Binder design against the head decoration protein

The target was the head decoration protein from Caulobacteraceae.

Target sequence: MSIITGEAEAAYEDFAEDFEDGVLTVPGEATSDGQGGWVPGAPVTHDCKALVTDYSDYRRISLGIPATDRQVLVLGGSLPAGVIPAKGHKITAPDPSNGGAMRTFDVIAKTGDPASALYKLQAS

Starting minibinder sequence: MSEKKYSKTPRKLARKMKKFSRKVIPEKLSKLDEGQAKKFLKLIEDFQEASKRFEKDNDDDAFVKAIEVLLELIAQ

Backbone model:
């Protein structure tokens, strides 16, 4: 029996352990090439906890979600402060429809509250 | 790696969510005032409904909803 009443924090950590290890990739800043053009900077990666899941047929029809897109859940607490998934990022995580093979998705959209503990990503 | 691990992950997570709600809910509820308790009880109802729908119909939307509500319950 614990004297410390941290069961909510322990429950979150135990819950997070059942998510899969994933990687969020953020594009690097563009820099000038000195000739009026630009070159992309190096991408930045962040480890996170992610879970590749799906959309119901109802959600796909009602929201116009292509059959090729998946819903990827990312625990907000598993990312560094200030790192928020967004369109143009990539998310890499095990794909349960392909035996858990790591797959890199393009983030198409993010839904949910900006202060959310859970990011819900439309990923392709 | 086992294909069964990845194909069963949502069901394992759902069972864990229900198990943890049984531990967390009584502790948090006992510390809330009347107004906070009403909000918390509504979240519990939402979690139970979403979990039941997922177990019955394999509804992916219900699975995601159950996770969302549980995280909110934990944060209260």
């Amino acid at each position: 029996m614990s004297i410390i009443t941290g069961e909510a924090e322990a429950a979150y950590e135990d819950f997070a352990e059942d998510f899969e290890d994933g990687v969020l990739t953020v594009p690097g800043e563009a820099t000038s090439d000195g000739q009026g053009g630009w070159v992309p900077g190096a991408p930045v990666t962040h480890d996170c906890k992610a879970l590749v899941t799906d959309y119901s047929d109802y959600r796909r029809i009602s929201l116009g979600i292509p059959a090729t897109d998946r819903q990827v859940l990312v625990l907000g607490g598993s990312l560094p402060a200030g790192v928020i998934p967004a369109k143009g990022h990539k998310i890499t995580a095990p794909d349960p429809s392909n035996g858990g093979a790591m797959r890199t998705f393009d983030v198409i959209a993010k839904t949910g509250d900006p202060a959310s503990a859970l990011y819900k990503l439309q990923a392709s | 790696m086992s294909e069964k691990k990845y194909s069963k992950t949502p069901r394992k997570l759902a069972r864990k969510m229900k198990k943890f709600s049984r531990k967390v809910i009584p502790e948090k509820l006992s510390k809330l005032d009347e107004g906070q308790a009403k909000k918390f009880l509504k979240l519990i109802e939402d979690f139970q409904e979403a979990s039941k729908r997922f177990e019955k119909d394999n509804d992916d939307d219900a699975f995601v909803k159950a996770i969302e509500v549980l995280l909110e319950l934990i944060a209260q």

Every structure and binding outcome described here was computed, not measured in an experiment.

The first design applied E27L/D61P to the starting binder, the initial baseline. Binder Glu27, in helix 1, lay against the like-charged target Glu7, while Asp61, in helix 3, hydrogen-bonded to target Ser56 and formed a salt bridge with Arg59. The design ranked far worse, and no reliable complex emerged. Proline may have cost those polar bonds or strained the helix, but neither edit was tested alone.

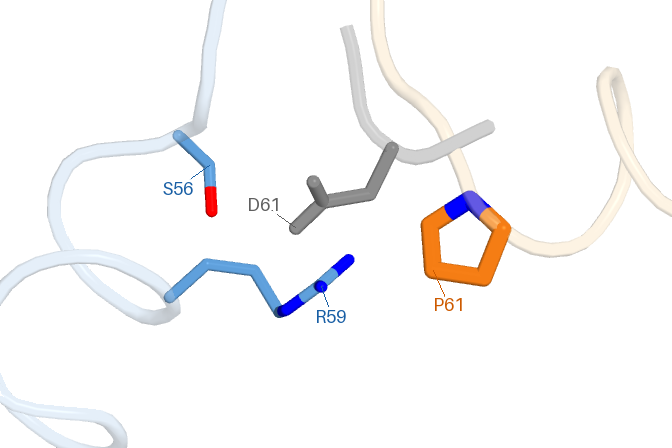
D61P on the baseline pose, with the old side chain gray, the new one orange, and target Ser56 and Arg59 blue. Only one of the repeated predictions is pictured each time, with dashes for its possible hydrogen bonds; the discussion ignores those that don't recur across predictions.

Y6F/E68P changed binder Tyr6, which rested on target Pro96, and binder Glu68, which paired with target Lys120. This was a far poorer predicted binder, with no dependable placement on the target. A proline within helix 3, removing a backbone hydrogen bond along with the charge, seemed the likelier cause.

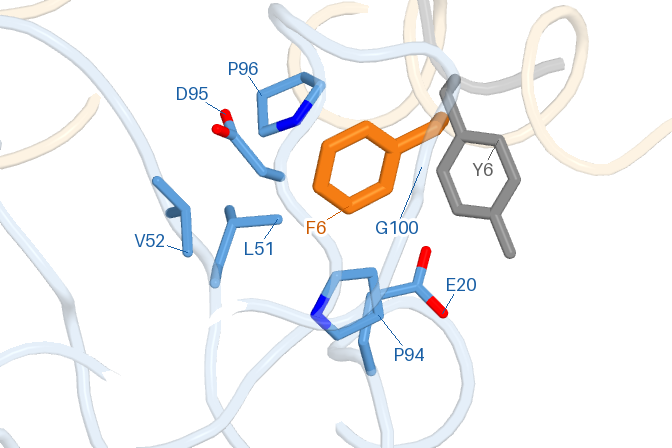
Y6F near target Pro94, Pro96 and Gly100.

L13A/D60N altered binder Leu13, which touched target Phe15, Asp18 and Phe19, and binder Asp60, which sat against the like-charged target Asp54. Predicted affinity was lower. The binder shifted, its Ala13 reached only target Phe15, and its Lys16 lost a hydrogen bond to the target Asp14 backbone. Asn60 still touched target Asp54. Either edit could have caused the shift.

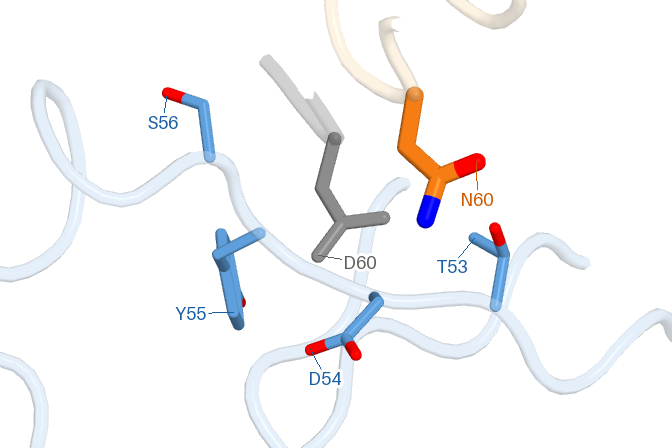
D60N beside target Asp54, Tyr55 and Ser56.

Y6Q replaced the helix 1 ring that lay on target Pro96. The design ranked about level with the baseline. Gln6 found no lasting partner, suggesting that the ring's contact contributed little.

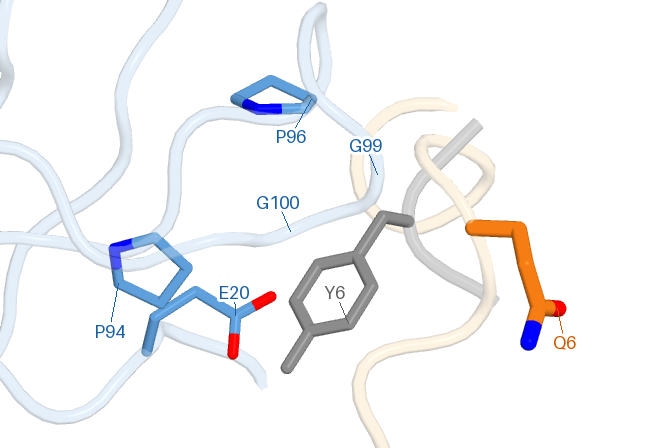
Y6Q near target Pro94, Pro96 and Gly100.

V64A shortened a helix 3 side chain that met target Leu73 and Lys120. Predicted affinity was essentially unchanged. Ala64 kept its contact with target Leu73, which binder Phe63 now also touched, perhaps in compensation.

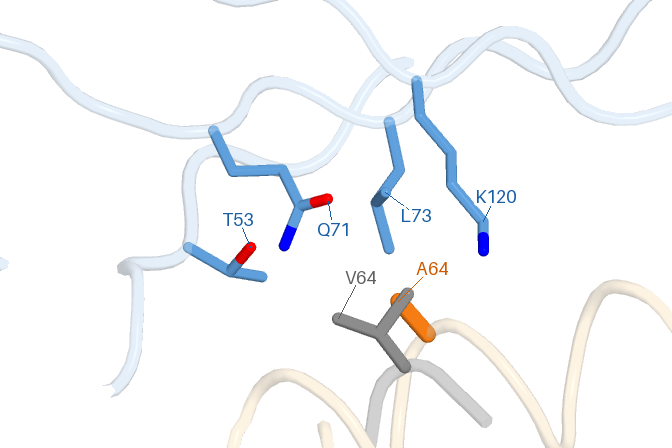
V64A among target Gln71, Leu73 and Lys120.

D60P/I67M removed the binder acid next to target Asp54 and replaced binder Ile67, which lay against target Phe15, Phe19 and Leu118. The design was predicted to bind better and became the baseline. Pro60 fitted along the target loop at Asp54, Tyr55 and Ser56, Met67 met target Phe19 and Leu118, and binder Val64 gained target Gln71. Relief of charge repulsion or methionine's flexible fit could have helped, and their shares were not separated.

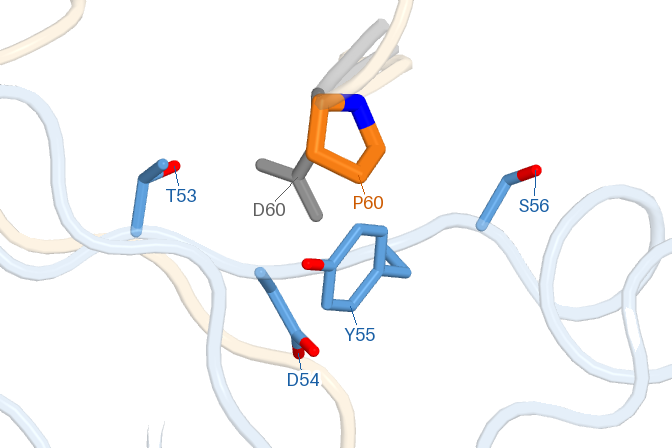
D60P beside target Asp54, Tyr55 and Ser56.

L71Y put a phenol ring in helix 3 where leucine touched target Phe15, Ala117 and Leu118. It was predicted to bind about as well as the baseline. Tyr71 contacted target Tyr12, Phe15, Phe19 and Leu75 and hydrogen-bonded to the backbone of target Tyr12 and Ala16. However, the binder moved, and its Thr9, Lys12 and Leu13 lost contacts, possibly cancelling the gain.

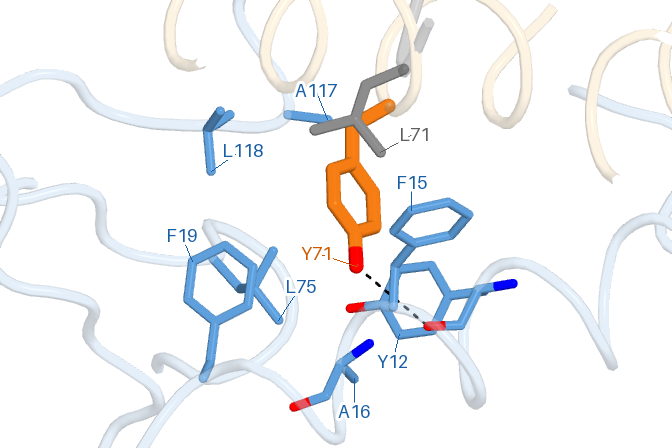
L71Y among target Tyr12, Phe15, Ala16, Phe19 and Leu75.

K12E reversed the charge of a helix 1 lysine that formed a salt bridge with target Asp18. The design was predicted to bind more weakly. Glu12 made no stable contact, and binder Thr9, Leu13 and Lys16 also lost interactions. Repulsion from target Asp18 probably loosened this stretch.

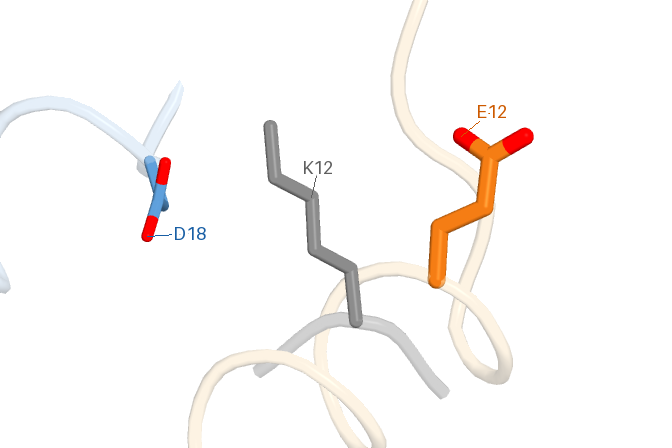
K12E opposite target Asp18.

L13P placed proline in helix 1 where leucine met target Phe15, Asp18 and Phe19. The ranking hardly changed. Pro13 had no steady partner, but the binder settled differently, with its Arg15 forming a salt bridge to target Asp18 and its Lys18 touching target Ala11. The new arrangement may have offset the lost packing.

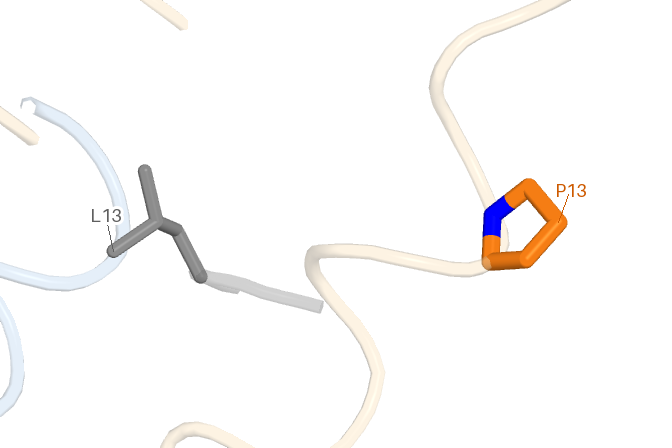
L13P with the old binder laid onto the new pose and no target residue near enough to draw.

K16Y/D61N changed both contacting helices. Binder Lys16 formed salt bridges with target Asp14 and Asp18 and bonded to the Asp14 backbone, while binder Asp61 bonded to target Ser56 and touched Arg59. The result was a poorer predicted binder. In a shifted pose, Tyr16 touched target Ala11 and Phe15 and hydrogen-bonded to Asp14, and Asn61 bonded to target Thr53. These neutral side chains may have been inadequate substitutes for the charged ones.

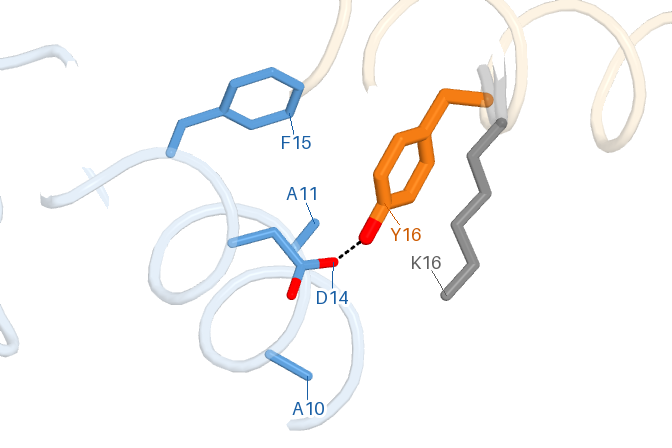
K16Y near target Ala11, Asp14 and Phe15, with the old binder laid onto the new pose.

F20L exchanged a helix 1 ring that touched only target Ala11 for a branched side chain. Predicted affinity was higher, and the edit joined D60P/I67M in the baseline. Leu20 nestled against target Ala11, Tyr12 and Phe15. Binder Lys23 gained a salt bridge with target Glu7, and binder Glu27 no longer crowded that acid. The smaller residue probably let helix 1 seat better against the target helix.

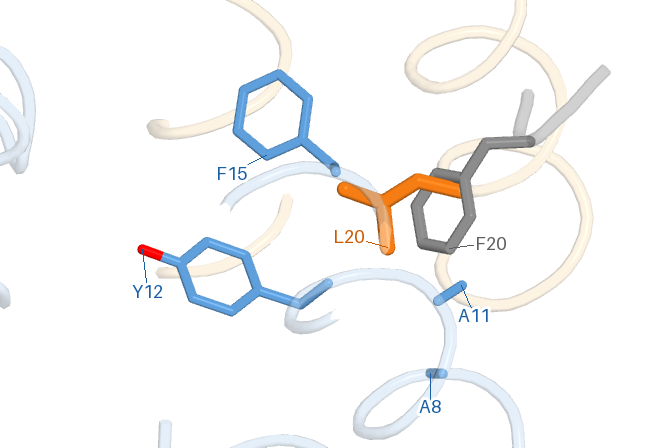
F20L against target Ala8, Ala11, Tyr12 and Phe15.

In Y6M/E27Q, the old tyrosine lay along target Pro94, Pro96, Gly99 and Gly100, and the old glutamate touched target Ile4 and hydrogen-bonded to the Thr5 backbone and side chain. The design ranked about the same. Met6 retained target Pro96 and Gly100, and Gln27 retained target Ile4 and the Thr5 backbone bond. That was apparently enough, although binder Lys28 and Ile74 lost touch with target Ile3.

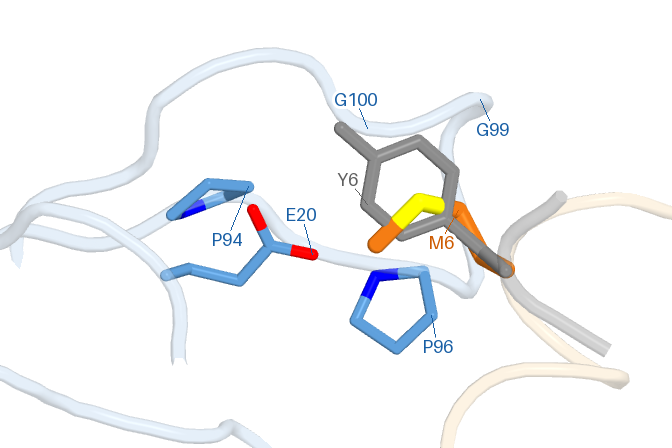
Y6M near target Pro94, Pro96, Gly99 and Gly100.

E27Q/L71F paired the same edit beside target Ile4 and Thr5 with replacement of binder Leu71, then touching target Ala117 and Leu118. The design was predicted to bind more tightly, and both edits were carried forward. Phe71 kept the leucine's partners and added target Tyr12, Phe15 and Leu75, while Gln27 again bonded to the target Thr5 backbone. Fuller hydrophobic packing was the likelier reason, since E27Q had brought no gain alongside Y6M, but L71F was never isolated. Tyrosine's lack of benefit here may have reflected its hydroxyl or the earlier baseline.

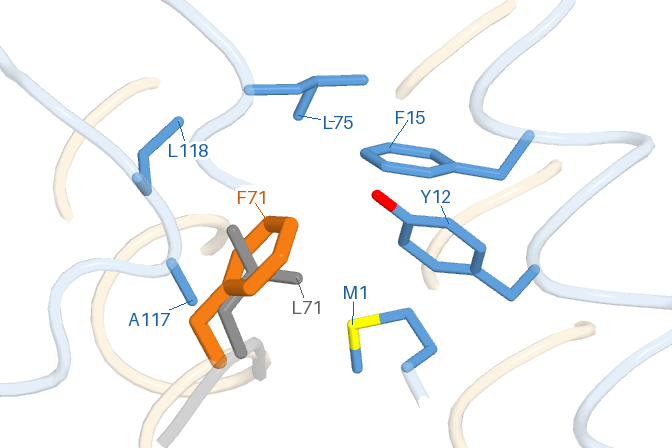
L71F among target Tyr12, Phe15, Leu75, Ala117 and Leu118.

Y6M/L29F changed the tyrosine lying near target Pro96 and binder Leu29, which had no regular target partner. Predicted binding stayed about level. Neither new residue held a contact, again suggesting that position 6 mattered little. Binder Asp61 also lost its salt bridge with target Arg59, without evident cost.

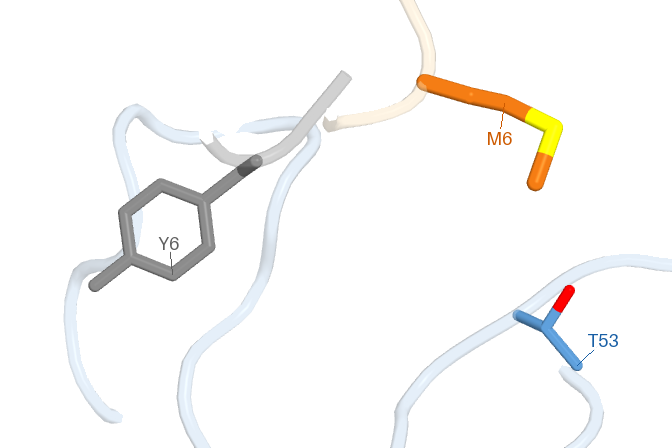
Y6M near target Thr53, with the old binder laid onto the new pose.

E3M/F63W altered binder Glu3, a loop residue that only grazed target Gly99, and binder Phe63, which rested on target Leu51. Predicted affinity was far lower, and the complex could not be modelled with confidence. Tryptophan may have been too bulky for this helix 3 site, though E3M could not be excluded.

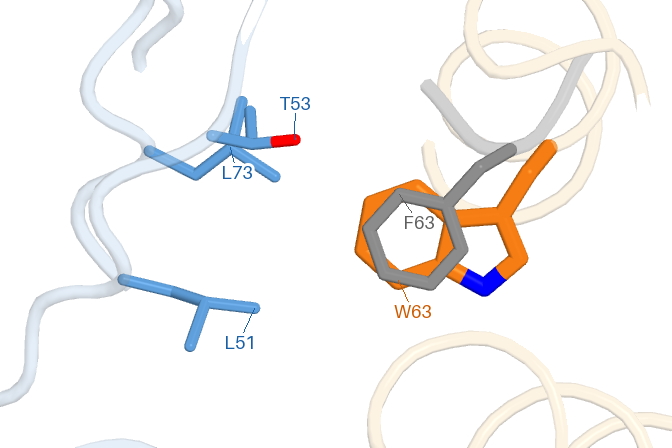
F63W beside target Leu51, Thr53 and Leu73.

K23F/F63I replaced the lysine that paired with target Glu7 and touched Ala8, along with the ring on target Leu51. The design ranked far worse. With no trustworthy pose, contacts could not explain the result. The lost charge and a poor fit of β-branched isoleucine were both plausible causes.

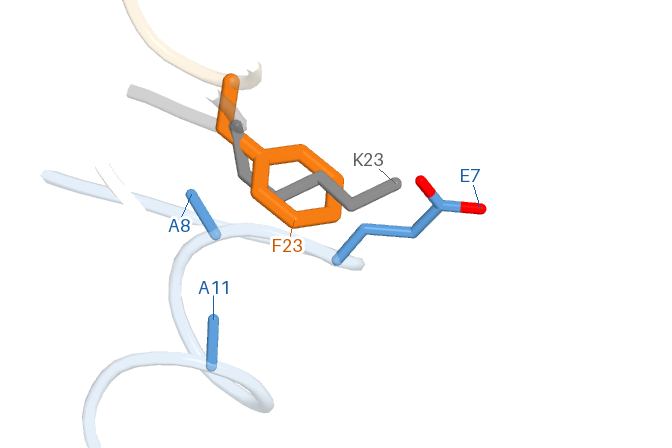
K23F on the baseline pose, near target Glu7, Ala8 and Ala11.

K16H changed the lysine that bridged target Asp14 and Asp18 and lay on Phe15. It was predicted to bind far worse. His16 hydrogen-bonded to target Asp18 and the Asp14 backbone but formed neither salt bridge, and binder Lys12, Leu13 and Leu20 lost some packing. Together with the design containing Tyr16, this suggested that the site needed a long, positively charged side chain.

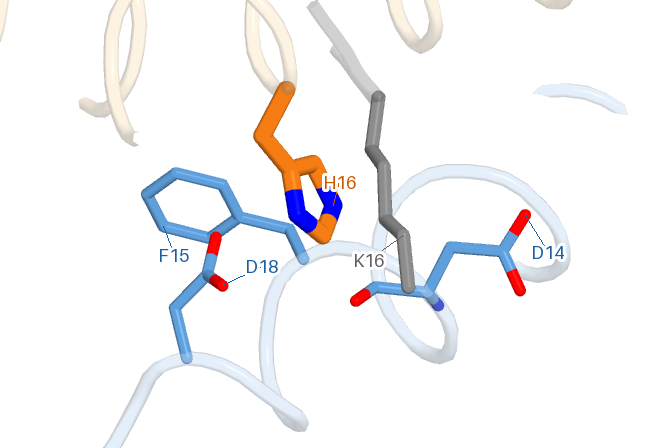
K16H near target Asp14, Phe15 and Asp18, with the old binder laid onto the new pose.

The best design overall carried F20L/E27Q/D60P/I67M/L71F. It ranked far better than the starting binder, and its interface was predicted with confidence.

Final sequence: MSEKKYSKTPRKLARKMKKLSRKVIPQKLSKLDEGQAKKFLKLIEDFQEASKRFEKDNDPDAFVKAMEVLFELIAQ

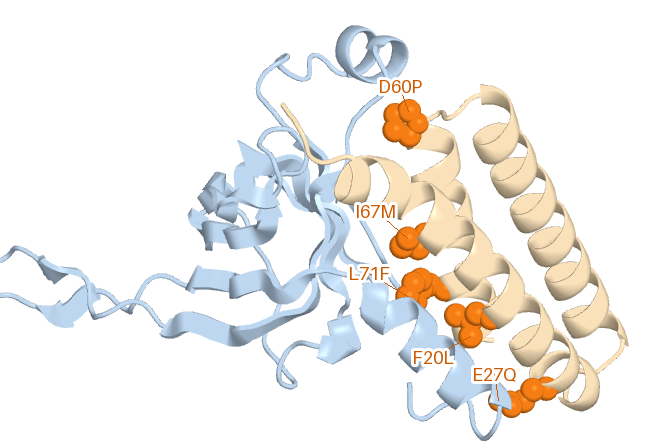
The final complex, with the target pale blue, the binder pale orange and the changed side chains as orange spheres.

The predictions favored hydrophobic side chains over the target patch formed by Tyr12, Phe15, Phe19, Leu73, Leu75 and Leu118. Binder Leu13, Met17 and Leu20 covered it from helix 1, and Val64, Met67 and Phe71 from helix 3. Fit appeared to matter more than size: leucine outranked phenylalanine at position 20, while the reverse exchange at 71 was part of an improved design.

The target's acidic residues favored positive partners, namely binder Lys12 at target Asp18, Lys16 at target Asp14 and Asp18 and, less directly supported, Lys23 at target Glu7. The best design also had neutral residues at binder positions 27 and 60, where acids had originally faced acids, and it kept Asp61 at target Ser56 and Arg59, Phe63 at target Leu51 and Glu68 at target Lys120. Binder position 6 tolerated glutamine and methionine, and position 64 tolerated alanine.

The predictions argued against an acid at binder position 12 and against losing the charge at 16. On the weaker evidence of paired edits, they also disfavored replacing Phe63 or placing proline at 61 or 68, although proline was accommodated at 60 and, with a changed pose, at 13.